Editing a minibinder against a sensor histidine kinase

The target is a sensor histidine kinase from Euryarchaeota, or possibly a single domain of one. The binding site is mostly helical, with hydrophobic side chains lying among polar and acidic ones.

Target sequence: MATIDFADYTRNLLDFLSKSYFMESKSIKLNSKIGNVYLGMDTAMPLGMIINELVSNSLKHGFQNAVEGNVNVTLELNGNEFTLEVSDDGIGFPENVDFRKTTSLGLQLVTTLVDQINGTIELERTRGTSFKIHFKELKCKVKV

Starting minibinder, 64 residues: MSFFRAFKAKITEKNLKSFIKMIRRAAKIIKELNKDDSEAAEEAKKYENSLIEAVIEIYKEQNQ

Co-folded model of the target and the binder:
Amino acid sequence: MATIDFADYTRNLLDFLSKSYFMESKSIKLNSKIGNVYLGMDTAMPLGMIINELVSNSLKHGFQNAVEGNVNVTLELNGNEFTLEVSDDGIGFPENVDFRKTTSLGLQLVTTLVDQINGTIELERTRGTSFKIHFKELKCKVKV
Amino acid sequence: MSFFRAFKAKITEKNLKSFIKMIRRAAKIIKELNKDDSEAAEEAKKYENSLIEAVIEIYKEQNQ
Repeated sequence: MATIDFADYTRNLLDFLSKSYFMESKSIKLNSKIGNVYLGMDTAMPLGMIINELVSNSLKHGFQNAVEGNVNVTLELNGNEFTLEVSDDGIGFPENVDFRKTTSLGLQLVTTLVDQINGTIELERTRGTSFKIHFKELKCKVKV
Repeated sequence: MSFFRAFKAKITEKNLKSFIKMIRRAAKIIKELNKDDSEAAEEAKKYENSLIEAVIEIYKEQNQ
């Protein structure tokens, strides 16, 4: 089975999103910090969808009155558990909104995909918006 | 659907079937969440269809 260089994949995805959401008067940087992680396609595809929706959400809503900012994507492996974080330093997720009960189709997709990969998702609002997703790889190919 | 093209790897028939099943399962849940908003439910159905069509198109391109 093919394995995906997820650092390379994420970099390509963020480059595309940067071009798609170009805002001439703003300097919003899309950054990734993903180590030497290789994932099977069946794990990488839902993660790519999750990243796509969360980063797009940050770009659409996070920087309305800002001239600069950051969106960060990180993926870490601790033991047998991955932590994917998508965060921004924008205005923050609205305090009165429960992201699990939102009418946003993108966030609804994220929560359903996280459930399907048997993961968990958390929201933090300390300095903008941060979504943290914990999961284990469903089908892991060891590449020697 | 650019996020599919960012993979730059071959999609197998097994991957395709697994992805379609995952999207259809998600769409059922999303349709229920939006059952009282016919416009949102219609948009969710269009989104489901576009995702499935995009992955099939890439699969066909890879297997000419």

None of these binders has been made or tested; all structures and binding effects are predictions.

In the starting model, the binder's first helix and the following loop lie against target Tyr9, Met41 and Met45. Its second helix runs from target Asp42 past Met49 to Gln108, and its third meets target Glu53 and Leu105.

Round 1 tries F7M/F19S. Binder Phe7, in the loop, nestles among target Ile4, Tyr9, Met41, Ala44 and Met45, while Phe19, in the binder's second helix, covers target Met45 and Met49. Is this variant worth pursuing for binding?

Prediction: No, it binds far worse. The model finds no reliable placement for the binder. Losing both rings probably leaves the target's methionines poorly covered, though the blame cannot be divided between the edits.

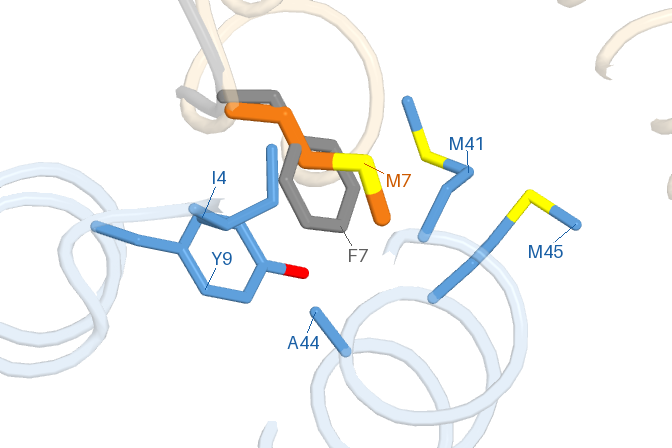
F7M, with the old side chain in gray, the new one in orange, and target Ile4, Tyr9, Met41, Ala44 and Met45 in blue. Throughout, dashed lines are the polar contacts of just the one model drawn; the text counts only contacts that most of the models share.

Round 2 tries F3Y/F7L. Binder Phe3, in the first helix, rests on target Met49 and Asn52, and binder Phe7 fills the patch around target Tyr9. Does the pair tighten or loosen the modelled complex?

Prediction: It loosens it greatly. The binder docks differently, with its Tyr3 on target Leu113 and Gln116 and its Leu7 on target Leu105 and Gln108. The added hydroxyl, the lost ring or both may spoil the original fit.

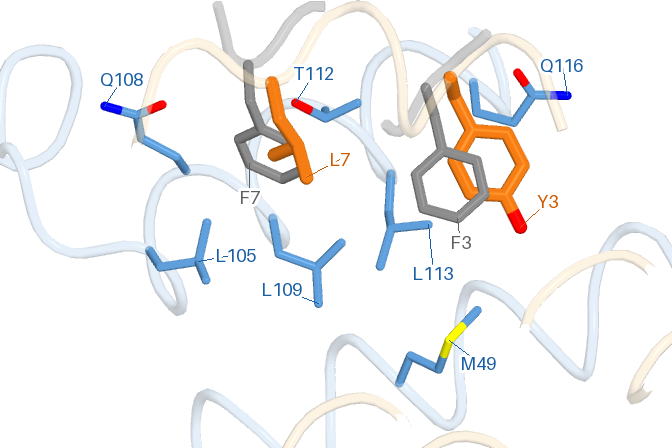
F3Y/F7L, with target residues including Leu105, Gln108, Leu113 and Gln116.

Round 3 brings K8G/M22L. Binder Lys8, in the loop, only grazes target Asn12. Binder Met22, in the second helix, lies against target Pro46 and Leu113 and makes a backbone hydrogen bond to Gln116. Is this better, worse or a tie?

Prediction: Much worse. No convincing complex emerges. Glycine may make the loop too flexible, and branched leucine may fit poorly where methionine can bend.

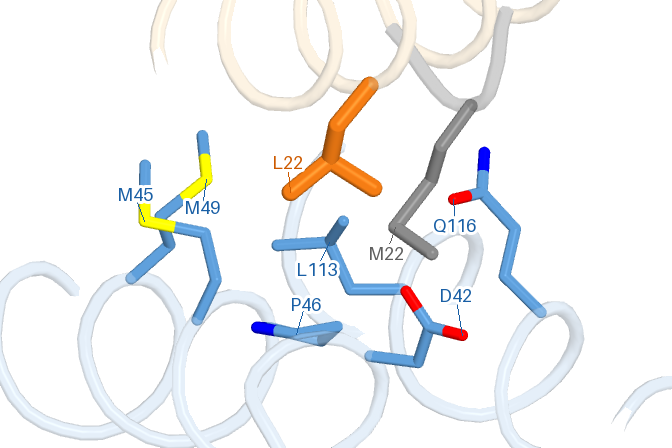
M22L, with target residues including Pro46, Leu113 and Gln116.

Round 4 makes M22D/L33F in the second helix, where binder Met22 meets target Pro46 and Leu113, and binder Leu33 leans on target Gln108. Does this variant hold the target more tightly?

Prediction: Seemingly not; its grip loosens sharply. The binder's position becomes uncertain. Burying a charged aspartate against proline and leucine is a likely cost, although the larger ring may contribute.

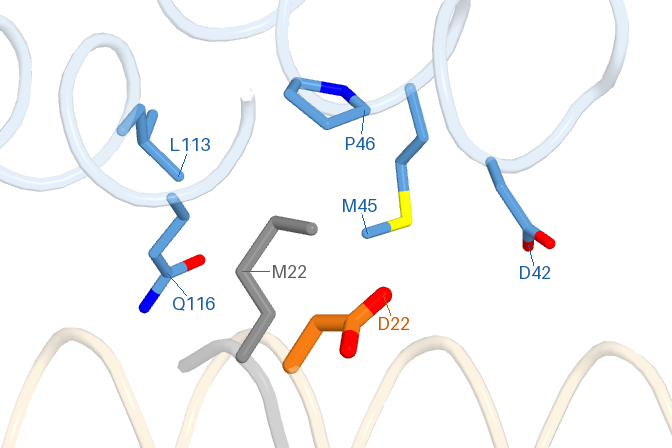
M22D, with target Asp42, Met45, Pro46, Leu113 and Gln116.

Round 5 tries M1Q/L51V. Binder Met1, at the chain's tip, has no lasting target contact, while Leu51, in its third helix, touches target Met49. Should this count as a gain-of-binding variant?

Prediction: Yes, it gains binding. Binder Val51 still touches target Met49, and binder Gln1 stays free, so the contacts do not explain the gain. Both edits carry forward in the best design so far.

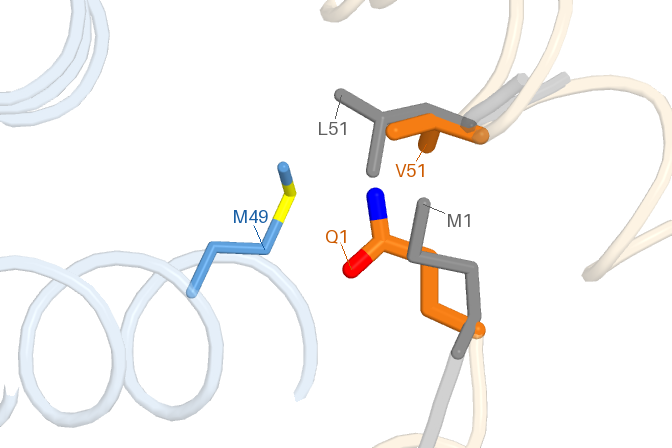
M1Q/L51V, with target Met49.

Round 6 brings F3L/S18N. Binder Phe3 now lies over target Gly48, Met49 and Asn52, and binder Ser18, in the second helix, just reaches target Asp42. Is this pair worth pursuing?

Prediction: Yes, it binds better. Binder Leu3 touches target Asn52 and makes a backbone hydrogen bond to Tyr9, while binder Asn18 hydrogen bonds to target Asp42. The longer amide plausibly reaches the acid more easily, and leucine may let the backbone settle closer. Either could account for the gain, and both join the best design so far.

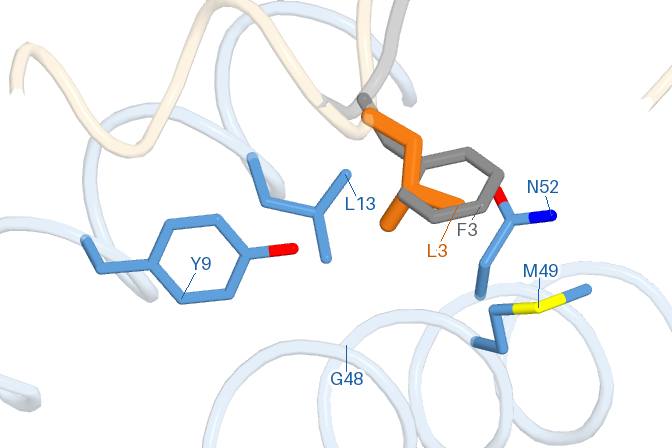
F3L, with target Tyr9, Leu13, Gly48, Met49 and Asn52.

Round 7 tries K10F/I30A. Binder Lys10, in the loop, brushes target Met41, and binder Ile30, in the second helix, presses on target Gln108 and Leu109. Does the modelled complex tighten or loosen?

Prediction: It loosens severely. There is no dependable docking position. Alanine probably leaves a gap over target Leu109, and the new ring could also disturb the loop.

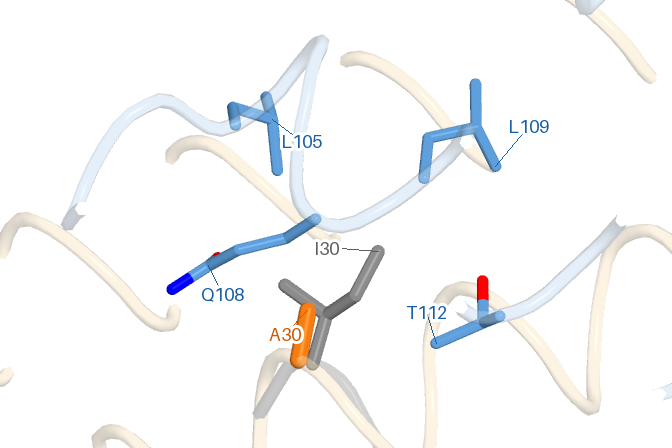
I30A, with target Leu105, Gln108, Leu109 and Thr112.

Round 8 makes K8E/E43G. Binder Lys8 lightly touches target Asp8 and Asn12, while binder Glu43, in the third helix, rests on target Leu105. Which tag fits: better, worse or tie?

Prediction: Worse, by a wide margin. The binder shifts, its Glu8 making a backbone hydrogen bond to target Gln108 and its Gly43 skimming target Met41. Repulsion from target Asp8 and a helix weakened by glycine are both plausible causes.

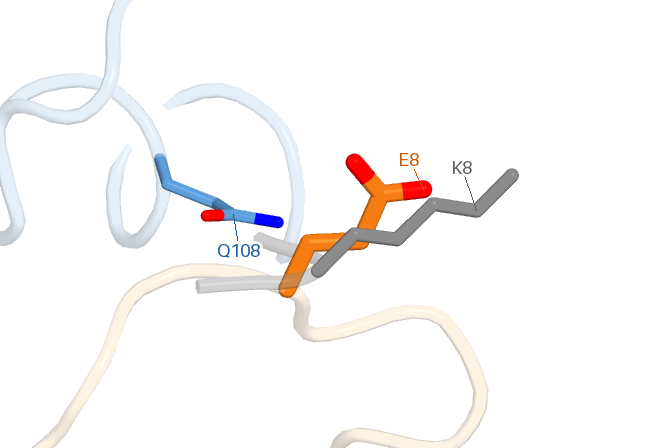
K8E, with target Gln108.

Round 9 tries M22Y/N34S in the second helix. Binder Met22 sits against target Pro46, Leu113 and Gln116, and binder Asn34 hydrogen bonds to target Gln108. Does this variant hold on more tightly?

Prediction: Seemingly not; its grip is far weaker. The model cannot place it with confidence. Tyrosine may be too bulky for methionine's space, and serine too short to keep the hydrogen bond.

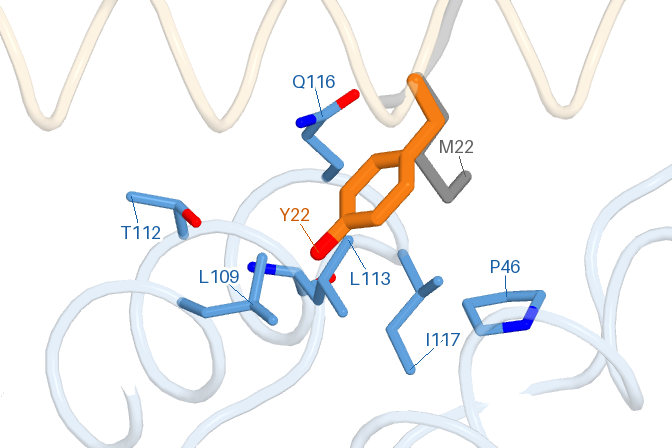
M22Y, with target residues including Pro46, Leu113 and Gln116.

Round 10 brings I23M/N34D. Binder Ile23, also in the second helix, contacts target Met49, while binder Asn34 pairs with target Gln108. Is this a gain-of-binding variant?

Prediction: No, it loses binding heavily. No clear bound arrangement appears. Aspartate's side chain cannot donate a hydrogen bond as asparagine's can, which may matter here, and methionine may pack less snugly than isoleucine.

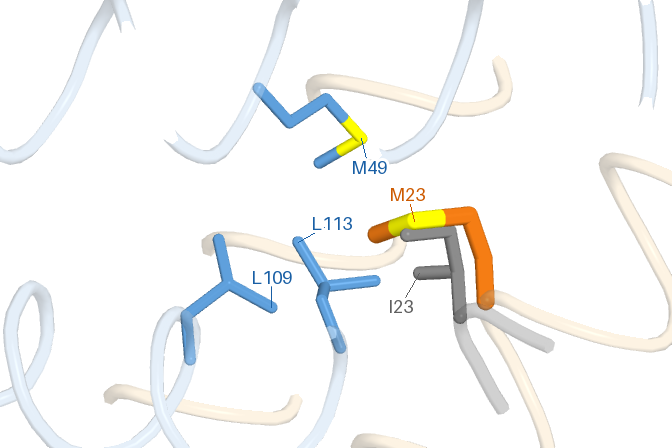
I23M, with target Met49, Leu109 and Leu113.

Round 11 combines F7M/N34Y. Binder Phe7 occupies the patch around target Tyr9 and Met45, and binder Asn34 bonds to target Gln108 across the site. Is this combination worth pursuing?

Prediction: No, it binds worse. The binder reorients, putting its Met7 on target Leu105. Its Tyr34 touches target Ile4 and hydrogen bonds to the backbone of target Asp5. One reading is that the hydrophobic patch, having lost one ring, recruits another.

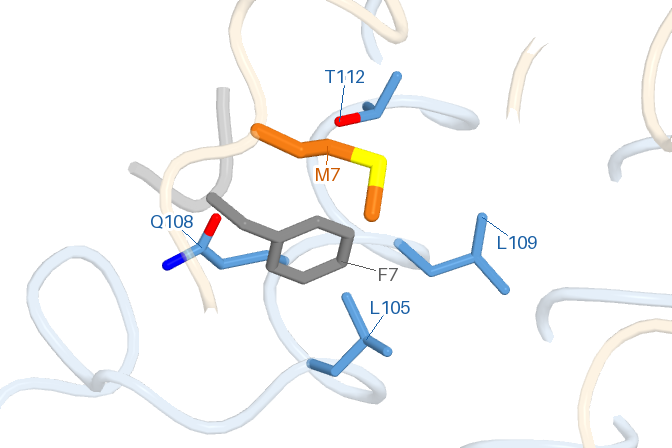
F7M, with target Leu105, Gln108, Leu109 and Thr112.

Round 12 tries M22I/A26L. Binder Met22 meets target Pro46, Leu113 and Gln116. A turn along the helix, binder Ala26 scarcely reaches target Leu109, Thr112, Leu113 and Gln116. Do these edits tighten or loosen the complex?

Prediction: Neither; it fares about the same. The binder sits differently, however, with its Ile22 on target Asn52 and its Leu26 among target Tyr9, Leu13, Met45, Gly48 and Met49. That new hydrophobic packing may offset what is lost. The edits are not kept.

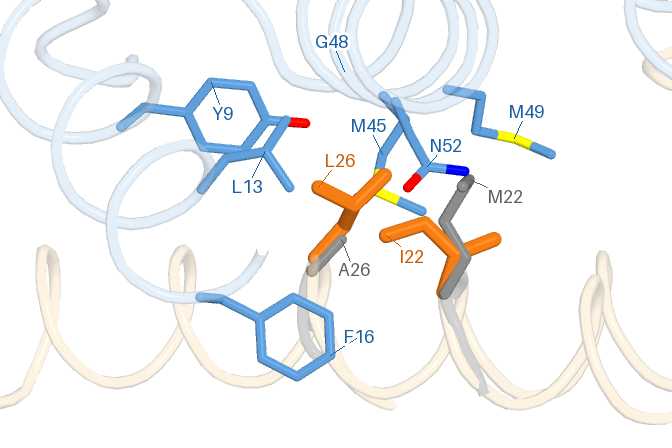
M22I/A26L, with target residues including Tyr9, Leu13, Met45, Met49 and Asn52.

Round 13 makes F7Y/A9M in the loop. Binder Phe7 packs among target Ile4, Tyr9, Met41, Ala44 and Met45, and binder Ala9 grazes target Ile4 and Met41. Better, worse or a tie?

Prediction: Far worse. The model yields no trustworthy complex. Tyrosine's hydroxyl may be costly to bury in this greasy patch, or the added methionine may crowd it.

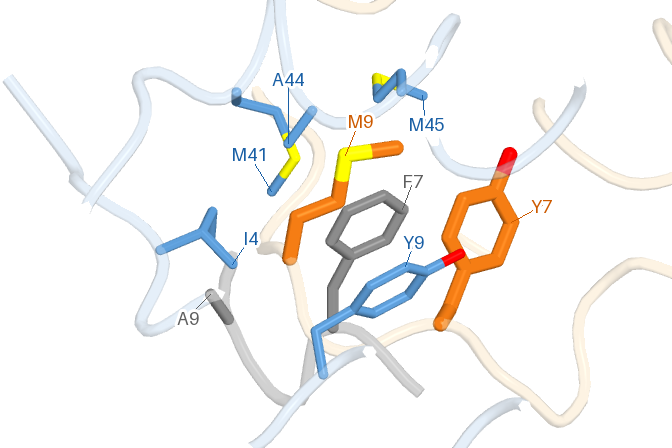
F7Y/A9M, with target Ile4, Tyr9, Met41, Ala44 and Met45.

Round 14 tries L33F/N34F. Binder Leu33 and Asn34 both engage target Gln108, through packing and a hydrogen bond respectively. Does this variant grip more tightly?

Prediction: Seemingly not; its hold slackens greatly. The binder moves, setting its Phe33 on target Ile4, Asp8 and Tyr9 and its Phe34 on target Ile4 and Met41. Neither ring can replace the amide's hydrogen bond, and the pair may prefer this more hydrophobic surface.

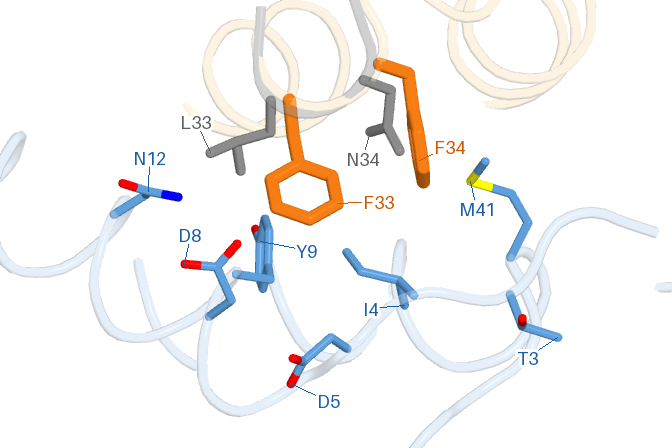
L33F/N34F, with target residues including Ile4, Asp8, Tyr9 and Met41.

Round 15 brings L3H/F4N to the first helix. Binder Leu3 contacts target Asn52 and has its backbone hydrogen bond to Tyr9, while binder Phe4 covers target Met45. Should this be called a gain of binding?

Prediction: No, it is a large loss. In a different docking arrangement, binder His3 touches target Asp115 and binder Asn4 has no consistent partner. Two polar replacements probably suit the methionine-rich surface poorly.

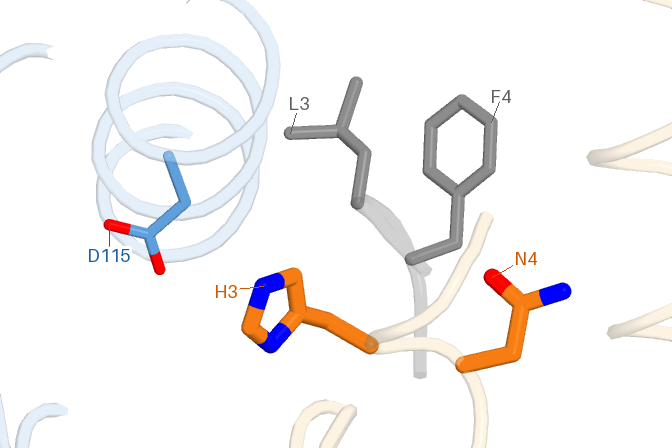
L3H/F4N, with target Asp115.

Round 16 tries I11L/E43M. Binder Ile11, in the loop, makes glancing contact with target Met41 and Met45, and binder Glu43 lies on target Leu105. Is this variant worth taking further?

Prediction: No, it binds much worse. Its placement is unresolved. The old contacts offer little explanation, since the leucine edit is conservative and methionine would seem to suit a hydrophobic neighbour.

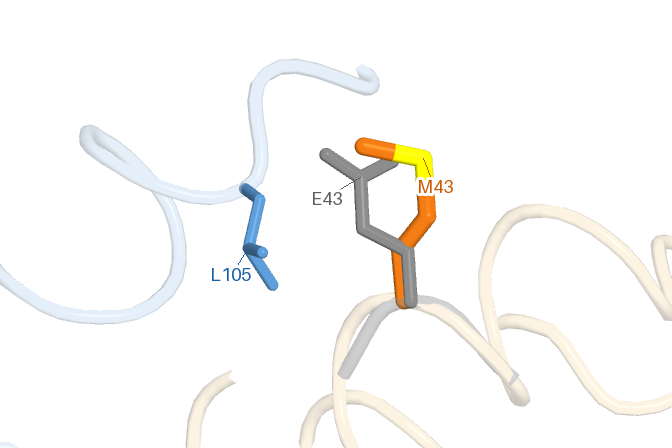
E43M, with target Leu105.

Round 17 makes A6H/Y47K. Binder Ala6, in the first helix, touches target Tyr9, Asn12 and Leu13. Binder Tyr47, in the third, rests on target Met49 and Leu109 and hydrogen bonds to Glu53. Does the modelled complex tighten or loosen?

Prediction: It tightens. Binder His6 lies against target Tyr9 and Asn12, and binder Lys47 forms a salt bridge with target Glu53. Elsewhere, binder Ile11 and Ala44 gain packing on target Met41 and Leu105 respectively. The charge pair is an appealing explanation, but neither edit is tested alone. Both enter the best design so far.

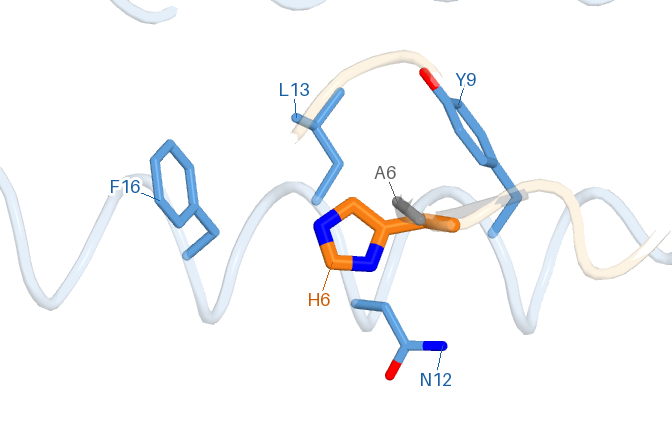
A6H, with target Tyr9, Asn12, Leu13 and Phe16.

Round 18 tries L3F/K10P. Binder Leu3 now touches target Leu13, Gly48 and Met49 and keeps its backbone bond to Tyr9, while binder Lys10 brushes target Met41. Is the result better, worse or a tie?

Prediction: Much worse. Binder Phe3 keeps that bond and contacts target Gly48, Met49 and Asn52, and binder Pro10 only skims target Met41. Binder His6 picks up target Leu13 and Phe16, binder Phe19 picks up target Pro46, and binder Ser2 loses target Phe16. These contacts hardly explain so large a drop; proline may strain the loop, though its effect is not isolated.

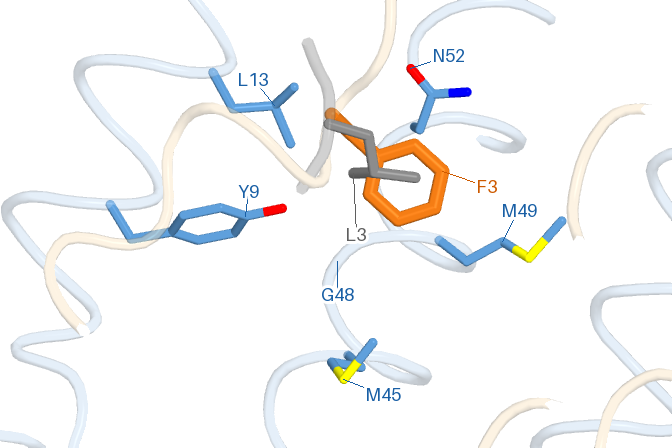
L3F, with target Tyr9, Leu13, Met45, Gly48, Met49 and Asn52.

The best design overall comes from round 17 and carries M1Q/F3L/A6H/S18N/Y47K/L51V. It is predicted to bind far better than the starting design, with a confidently modelled interface.

Final sequence: QSLFRHFKAKITEKNLKNFIKMIRRAAKIIKELNKDDSEAAEEAKKKENSVIEAVIEIYKEQNQ

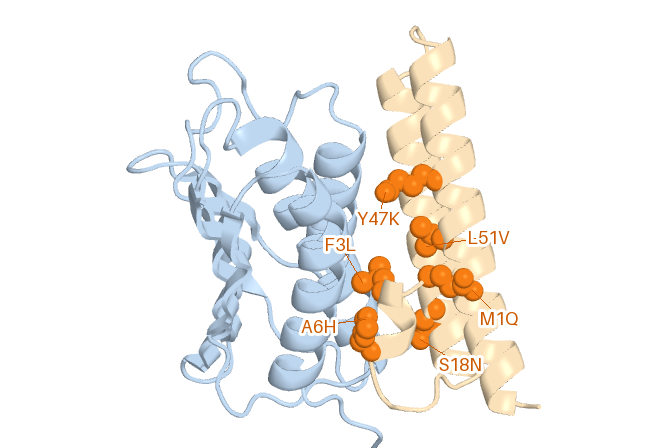
The whole final complex, with the target in pale blue, the binder in pale orange and side chains that differ from the start as orange spheres.

What does this target want from a binder? Every round pairs two edits, so lessons about single positions are inferences. The predictions favor a hydrophobic centre, with phenylalanines at binder positions 4, 7 and 19 around target Met45, and binder Leu3, Ile23 and Val51 on target Met49. They also favor a flexible binder Met22 against target Pro46 and Leu113, and binder Ile30 and Leu33 beside target Gln108.

Around that centre, the predictions favor matched polar partners: binder Asn15 and Asn18 for target Asp42, binder Asn34 for target Gln108, and binder Lys8 and Lys47 for target Asp8 and Glu53 respectively. Binder His6 is accommodated beside target Tyr9 and Asn12.

The predictions argue against replacing binder Phe7, even with a close relative, and against charged or bulky residues at binder position 22. They also discourage polar substitutions in the hydrophobic centre, giving up binder Asn34, and putting glycine or proline into the loop after the binder's first helix.